Reading a serine-rich loop: a minibinder on a bacterial SIS domain

Let's begin with one asparagine. It sits in a target loop made almost entirely of glycine and serine, so it offers a larger polar side chain among very small neighbours. The target is a SIS domain-containing protein from bacteria, and SIS domains are best known for binding phosphosugars. Our binder is a 90-residue minibinder. Everything here, structures and binding changes alike, is computed by a model scoring predicted interfaces, not measured at the bench.

Here is the target: MDYKKDIAKYFERVKATIDKVSIDDLNNLLNLLNQARDNGKFVFICGNGGSASTASHYCCDFNKGISSEQESKFRFVCLSDNMPSMMAYANDFCWEEIFVGPLRNLFNPGDYVIGISGSGNSSNVIKALQYANENGGVSIGITGYDGGMIKQISQHNVHVPVMDMQISEDLHLMLDHCMMSILCKYGEQR
And here is the starting binder: SMSAEEITDLAFEGKVPEEIREAYKRYLESGFSDRAFDRLMKALGKKAEERPKVSPEEVEKAFSKVASAAVLDPEKGAREFRKVLREYLS

Backbone model:
Amino acid sequence: MDYKKDIAKYFERVKATIDKVSIDDLNNLLNLLNQARDNGKFVFICGNGGSASTASHYCCDFNKGISSEQESKFRFVCLSDNMPSMMAYANDFCWEEIFVGPLRNLFNPGDYVIGISGSGNSSNVIKALQYANENGGVSIGITGYDGGMIKQISQHNVHVPVMDMQISEDLHLMLDHCMMSILCKYGEQR
Amino acid sequence: SMSAEEITDLAFEGKVPEEIREAYKRYLESGFSDRAFDRLMKALGKKAEERPKVSPEEVEKAFSKVASAAVLDPEKGAREFRKVLREYLS
Repeated sequence: MDYKKDIAKYFERVKATIDKVSIDDLNNLLNLLNQARDNGKFVFICGNGGSASTASHYCCDFNKGISSEQESKFRFVCLSDNMPSMMAYANDFCWEEIFVGPLRNLFNPGDYVIGISGSGNSSNVIKALQYANENGGVSIGITGYDGGMIKQISQHNVHVPVMDMQISEDLHLMLDHCMMSILCKYGEQR
Repeated sequence: SMSAEEITDLAFEGKVPEEIREAYKRYLESGFSDRAFDRLMKALGKKAEERPKVSPEEVEKAFSKVASAAVLDPEKGAREFRKVLREYLS
């Protein structure tokens, strides 16, 4: 089969979507994460499926990629990385509890929660973000499509406005690499 | 409390394509997962393409606007989705 036109269409949509991401909102996220680092706060991050991989990748990039050559260290914790914990909460309580459950053990006032969801409607991610809102934390949504409920309830949001799941997820990881590239170059900012 | 099947029955009045009905039920059962959302959006778009007066993008946007309501109140979400189905796919 000849897929060349379909490939080109996909890349054209990606380019158009990149242009729609708010530079101001991403700049605000960069400053929030630097504040978390400066104040010794944990940044909890979660997502499902491909967004679980993205959440875990953020942790690698911030904790090791940026922090290993700097004195001030990021403290990212991916709630999607503990498979036994997630399975125990899903089995003994419900799927909605798999992120907020362990968050109750680990979270302190002033800590940050990042939720990643293309639709913005994943209930387990919403519960983690609501927990931050209700317990003196900072909630951050990373969304696609219309942003869903996550965009509505999060204190801060970086939104990828595209009606496509794969392109949403592509840009969600691109945001990570953009932030890492910048913070490695300039180091910590206040 | 209502099961996903009972909530799904609120949105569907019998003549709606089974593929869309099943995709919606799975969306509810999955805890509104991104994968189930993507499958439902694709099913809606496909059925919209079969109708000459309906844009798949219009159906997808209309559903996206009501999809978040289901998270907080599944019964209300189902009734709103029924309105989308009546307007675009009945």

That asparagine is target N121, in the loop running from G118 to S122. Around it lie Y145, D146 and G148 on another loop, M163 on a third, and the helix residues M149, M165 and E169. On the binder, the G31 backbone hydrogen-bonds S123, and F32 packs against N121. On helix 3, D34 hydrogen-bonds the serines S117, S119 and S122, F37 lies on S119 and Y145, and D38 rests on M165. On helix 4, S64 hydrogen-bonds D146, S68 touches G148 and M149, V71 meets N121 and I126, and L72 covers M149. This design is our first parent, and each round swaps residues on the current parent.

Round one is P52G/S64L. Relative to the parent, predicted binding improves, so this becomes the new parent. P52 is in a loop, with no steady target contact before or after. S64 is on helix 4, where its hydrogen bond to D146 gives way to leucine packing on Y145, D146 and M163. My inference is that a greasy side chain suits the tyrosine and methionine here, though the two swaps are not separated.

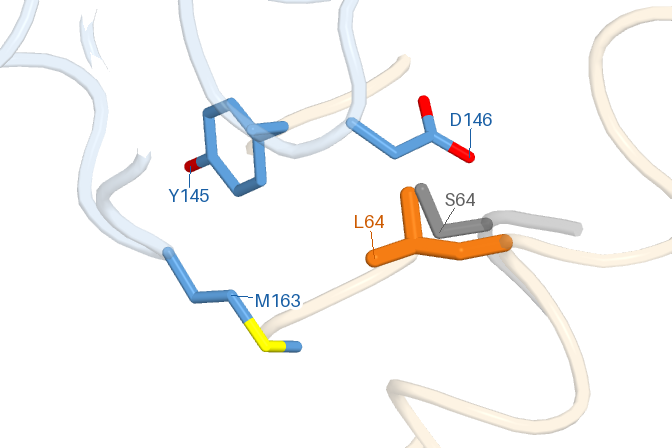
S64L beside target residues Y145, D146 and M163, with the old side chain in gray, the new one in orange and the target in blue. Throughout, dashed lines are the polar contacts of just the one model drawn; the text follows the consensus of the predictions, so the two can differ.

Round two is D38H/L64H. Here's the takeaway: predicted binding deteriorates sharply, and the parent stays. On helix 3, H38 still packs on M165, as D38 does. On helix 4, H64 gains hydrogen bonds to D146 and to the S119 backbone, but loses the packing on M163. Perhaps the new polar contacts don't repay the lost greasy one. Either histidine could be to blame.

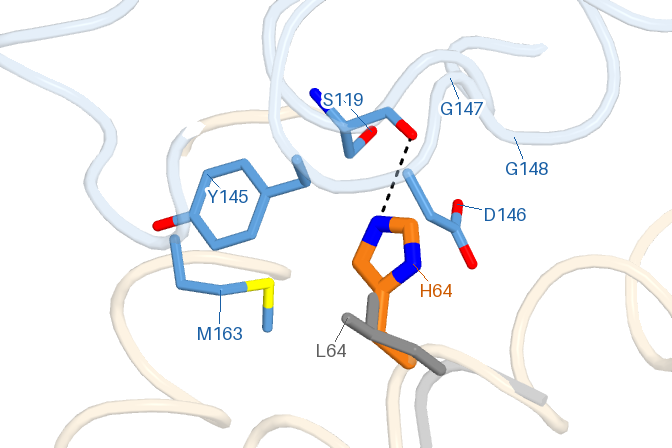
L64H beside target residues S119, Y145, D146, G147, G148 and M163.

Round three is K61R/S68T, both on helix 4. With these swaps, the binder is predicted to bind about as before, and the parent stays. R61 packs on M163 just as K61 does. S68 starts out packed on G148 and M149 and hydrogen-bonded to Q152; T68 keeps only light contact with that area. Nearby, V71 shifts its packing from N121 to M149. The contacts don't say why the total comes out level.

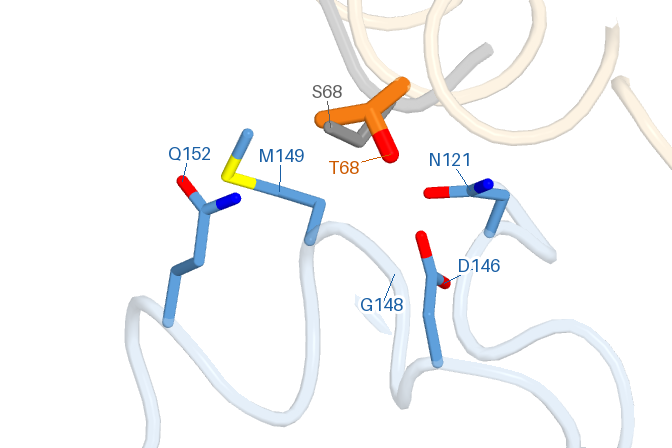
S68T beside target residues N121, D146, G148, M149 and Q152.

Round four is F37M/L64F/L72I. This variant is predicted to bind much less strongly, so the parent stays. On helix 3, F37 packs on S119 and Y145, while M37 keeps only S119. On helix 4, F64 holds all of leucine's contacts and adds S119, and I72 still covers M149. Losing an aromatic ring beside Y145 may hurt, but with three swaps together that remains a suspicion.

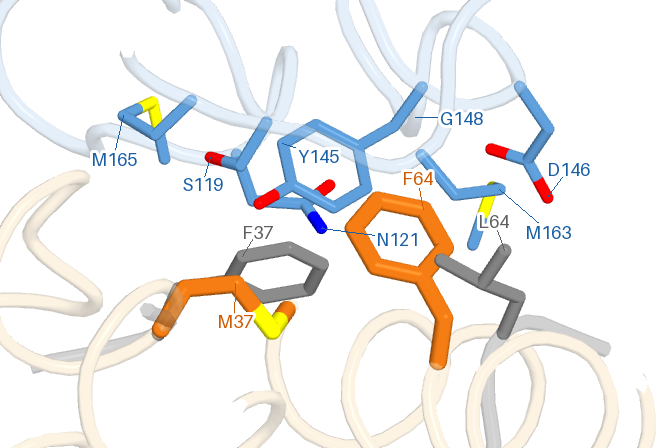
L64F and F37M beside target residues S119, N121, Y145, D146, G148, M163 and M165.

Round five is I20L/A67L/S68T. Relative to the parent, predicted binding improves, and this triple becomes the new parent. L20, on helix 2, has no steady target contact, and neither did I20. L67, on helix 4, only grazes N121, much like A67. T68 keeps its packing on G148 and M149 but trades the Q152 hydrogen bond for one to N121. Threonine can offer both a methyl and a hydroxyl, which may suit this mixed patch. Still, round three carried S68T without a gain, so the credit can't be pinned on it.

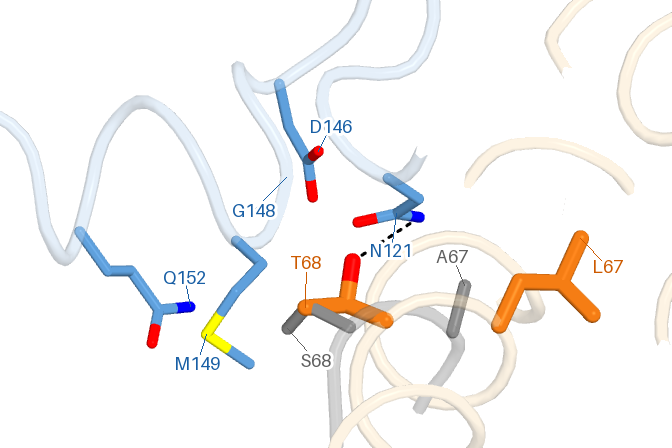
S68T and A67L beside target residues N121, D146, G148, M149 and Q152.

Round six is K42R/K61R. Here's the takeaway: predicted binding holds steady, and the parent stays. K42, on helix 3, is only loosely near Q166, and R42 makes a hydrogen bond to it. On helix 4, residue 61 stays at the edge of M163 either way. Both swaps keep the positive charge, which may be why so little changes.

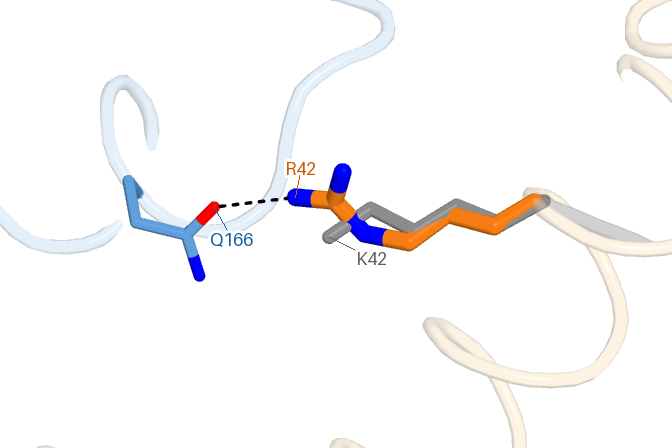
K42R beside target residue Q166.

Round seven is K61R/L72V. Once these are in, the binder is predicted to bind as before, and the parent stays. Both positions are on helix 4. L72 packs on M149, and so does the smaller V72; R61 repeats lysine's light touch on M163. One greasy side chain for another seems enough to hold M149.

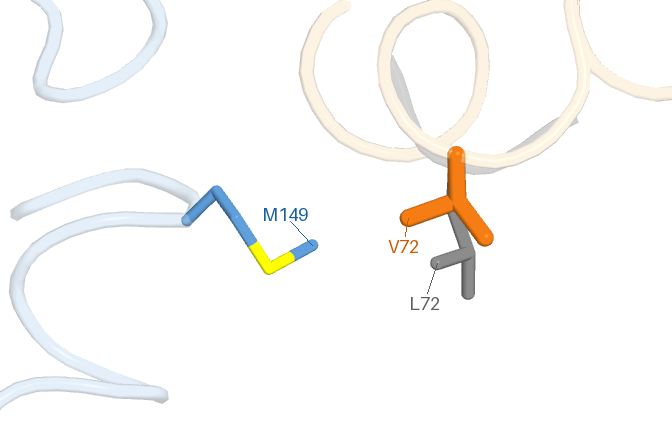
L72V beside target residue M149.

Round eight is K42R/V59A. This variant is predicted to bind about as strongly as the parent, which stays. R42 again hydrogen-bonds Q166 from helix 3, where K42 only comes near it. V59, on helix 4, has no steady target contact, and neither does A59. That extra hydrogen bond again arrives without a visible gain, perhaps because it sits at the margin.

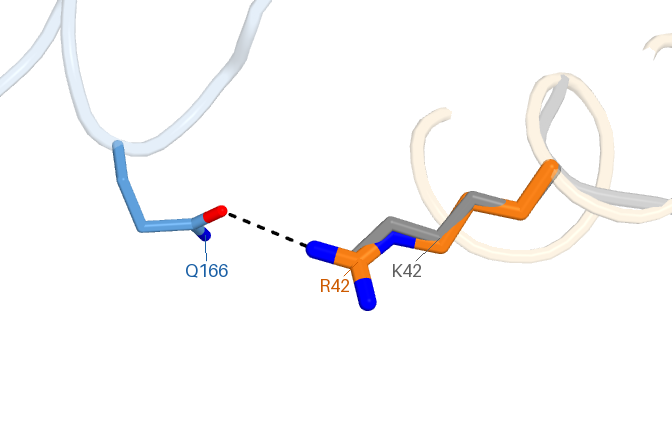
K42R, in the variant that also carries V59A, beside target residue Q166.

Round nine is P17S/K61R. Relative to the parent, predicted binding persists essentially unchanged, and the parent stays. P17 is in a loop with no steady target contact, and S17 is the same. On helix 4, R61 lightly touches M163, just as K61 does. With the contacts and the charge at 61 both preserved, a level result is no surprise.

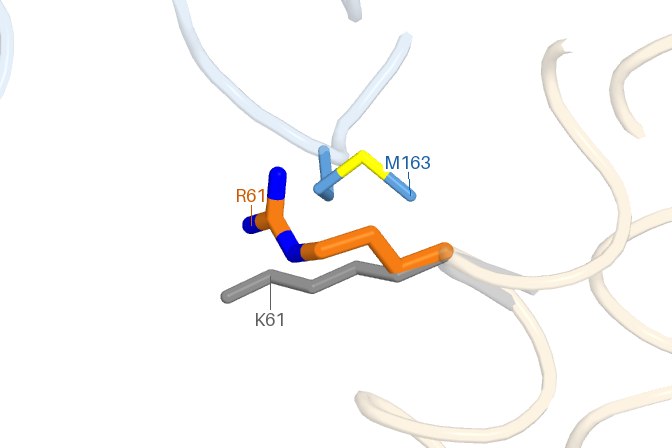
K61R beside target residue M163.

Round ten is F37L/K61M. Here's the takeaway: predicted binding deteriorates badly, and the parent stays. On helix 3, L37 still packs on the same two residues as F37, S119 and Y145. On helix 4, M61 loses even the light contact K61 had with M163. Leucine is greasy but has no aromatic ring, so the ring may matter at 37. The contact list alone doesn't show it, and K61M may share the blame.

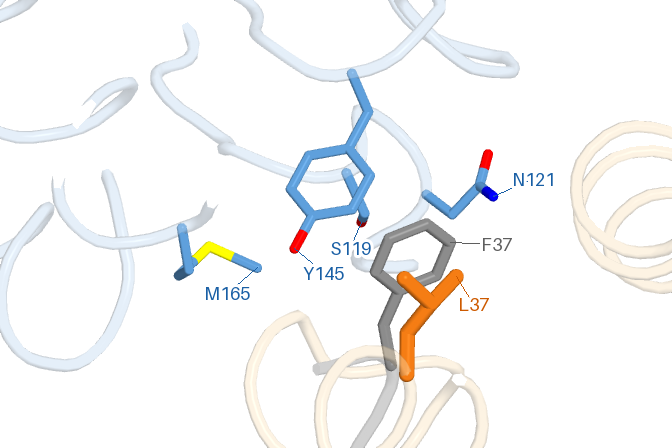
F37L beside target residues S119, N121, Y145 and M165.

Round eleven is K65N/V71L, both on helix 4. With these swaps, the binder is predicted to bind about as before, and the parent stays. K65 and N65 both lie only loosely near D146, so losing the positive charge costs little that we can see. V71 packs on N121, and L71 does the same. Two similar greasy side chains appear interchangeable here.

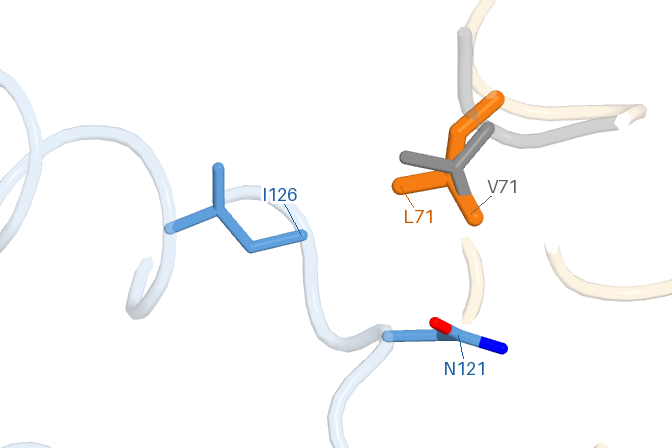
V71L beside target residues N121 and I126.

Round twelve is F37Y/E60I/L67Q. This variant is predicted to bind less strongly, and the parent stays. On helix 3, Y37 keeps F37's packing on S119 and Y145 and adds M165. On helix 4, I60 brushes M163 as E60 does, while Q67 gains hydrogen bonds to N121 and D146. Meanwhile T68 loses its hydrogen bond to N121, and L64 loses its packing on Y145. So new polar contacts may be displacing older ones, but no single swap can be singled out.

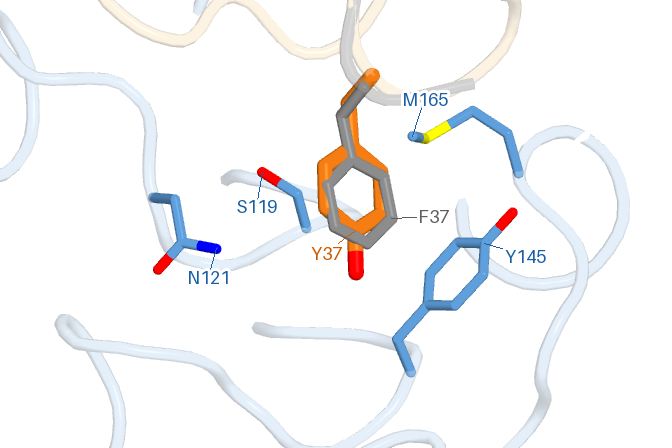
F37Y beside target residues S119, N121, Y145 and M165.

Round thirteen is P56A/V66P. Relative to the parent, predicted binding improves, and this pair becomes the new parent. Both positions are on helix 4, and neither has a steady target contact before or after. What changes is next door: E57 and K61 now pack on M163. The effect may therefore be indirect, though the contacts don't show how it arises or which swap brings it.

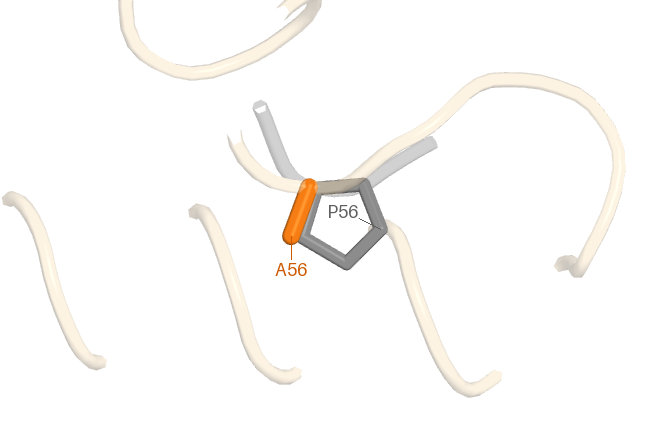
P56A, with no target residue close enough to be drawn.

Round fourteen is E60K/T68N/V71R, all on helix 4. Here's the takeaway: predicted binding deteriorates severely, and the parent stays. K60 brushes M163 as E60 does. N68 hydrogen-bonds N121 and D146 but gives up threonine's packing on G148 and M149. R71 hydrogen-bonds S123 and packs on I126, but leaves N121, where V71 was packed. Again hydrogen bonds are gained and packing is lost, which may be a poor exchange, with the blame shared among three swaps.

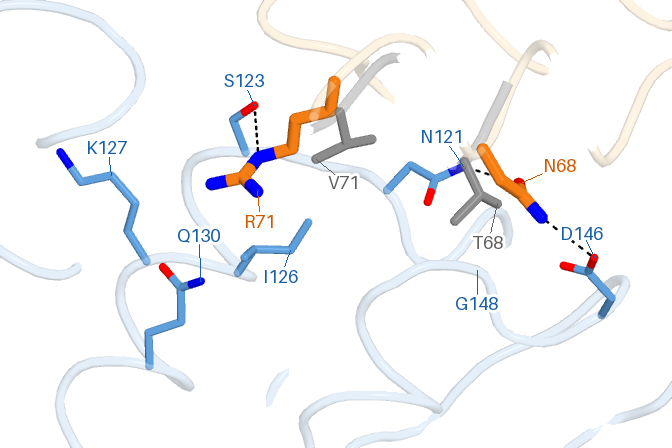
T68N and V71R beside target residues N121, S123, I126, K127, Q130, D146 and G148.

Round fifteen is D34K/K61R/V71M. With these in place, the binder is predicted to bind far more loosely, and the parent stays. D34, on helix 3, hydrogen-bonds S117, S119 and S122 and the backbone of G118 and S119, despite sitting near the like-charged E169. On helix 4, K61 packs on M163 and V71 on N121. For the variant, the model settles on no trustworthy placement, so its new contacts can't be read. Lysine can't replace aspartate's carboxylate, which is a plausible reason, but not an isolated one.

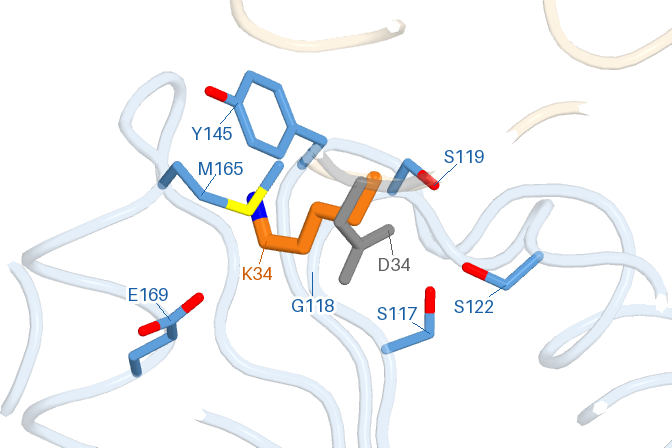
D34K, laid onto the earlier design's pose, beside target residues S117, G118, S119, S122, Y145, M165 and E169.

So the overall best is the parent from round thirteen, predicted to bind far better than the starting design. It carries P52G, S64L, I20L, A67L, S68T, P56A and V66P.

Here is its sequence: SMSAEEITDLAFEGKVPEELREAYKRYLESGFSDRAFDRLMKALGKKAEERGKVSAEEVEKAFLKPLTAAVLDPEKGAREFRKVLREYLS

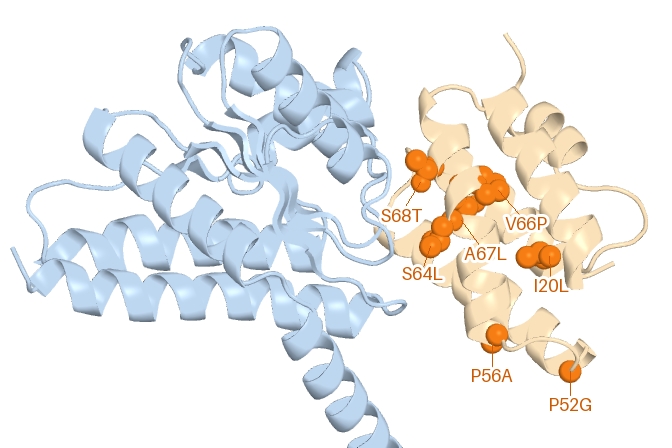
The whole final complex, with the target in pale blue, the binder in pale orange and the side chains that differ from the start as orange spheres.

What does this target want from a binder? The predictions favor an acid at 34, reaching into the serine-rich loop; the one replacement tried, lysine, came with a collapse, in mixed company. They favor phenylalanine at 37, against S119 and Y145: methionine, leucine and tyrosine all came with losses, though never alone. At 64 they favor leucine, facing Y145, D146 and M163; histidine and phenylalanine came with large losses, again alongside other swaps.

At 68, threonine is a reasonable choice beside N121, G148 and M149, level in one round and part of a gain in another. At 71, valine or leucine serves N121, while arginine and methionine appear only in variants predicted to fall far. At 72, leucine or valine covers M149. At 42 and 61, lysine and arginine look interchangeable.

What to avoid, on these predictions, is giving up greasy packing for extra hydrogen bonds, or putting a positive charge at 34. And keep an eye on positions that never touch the target, because swaps there were part of every predicted gain.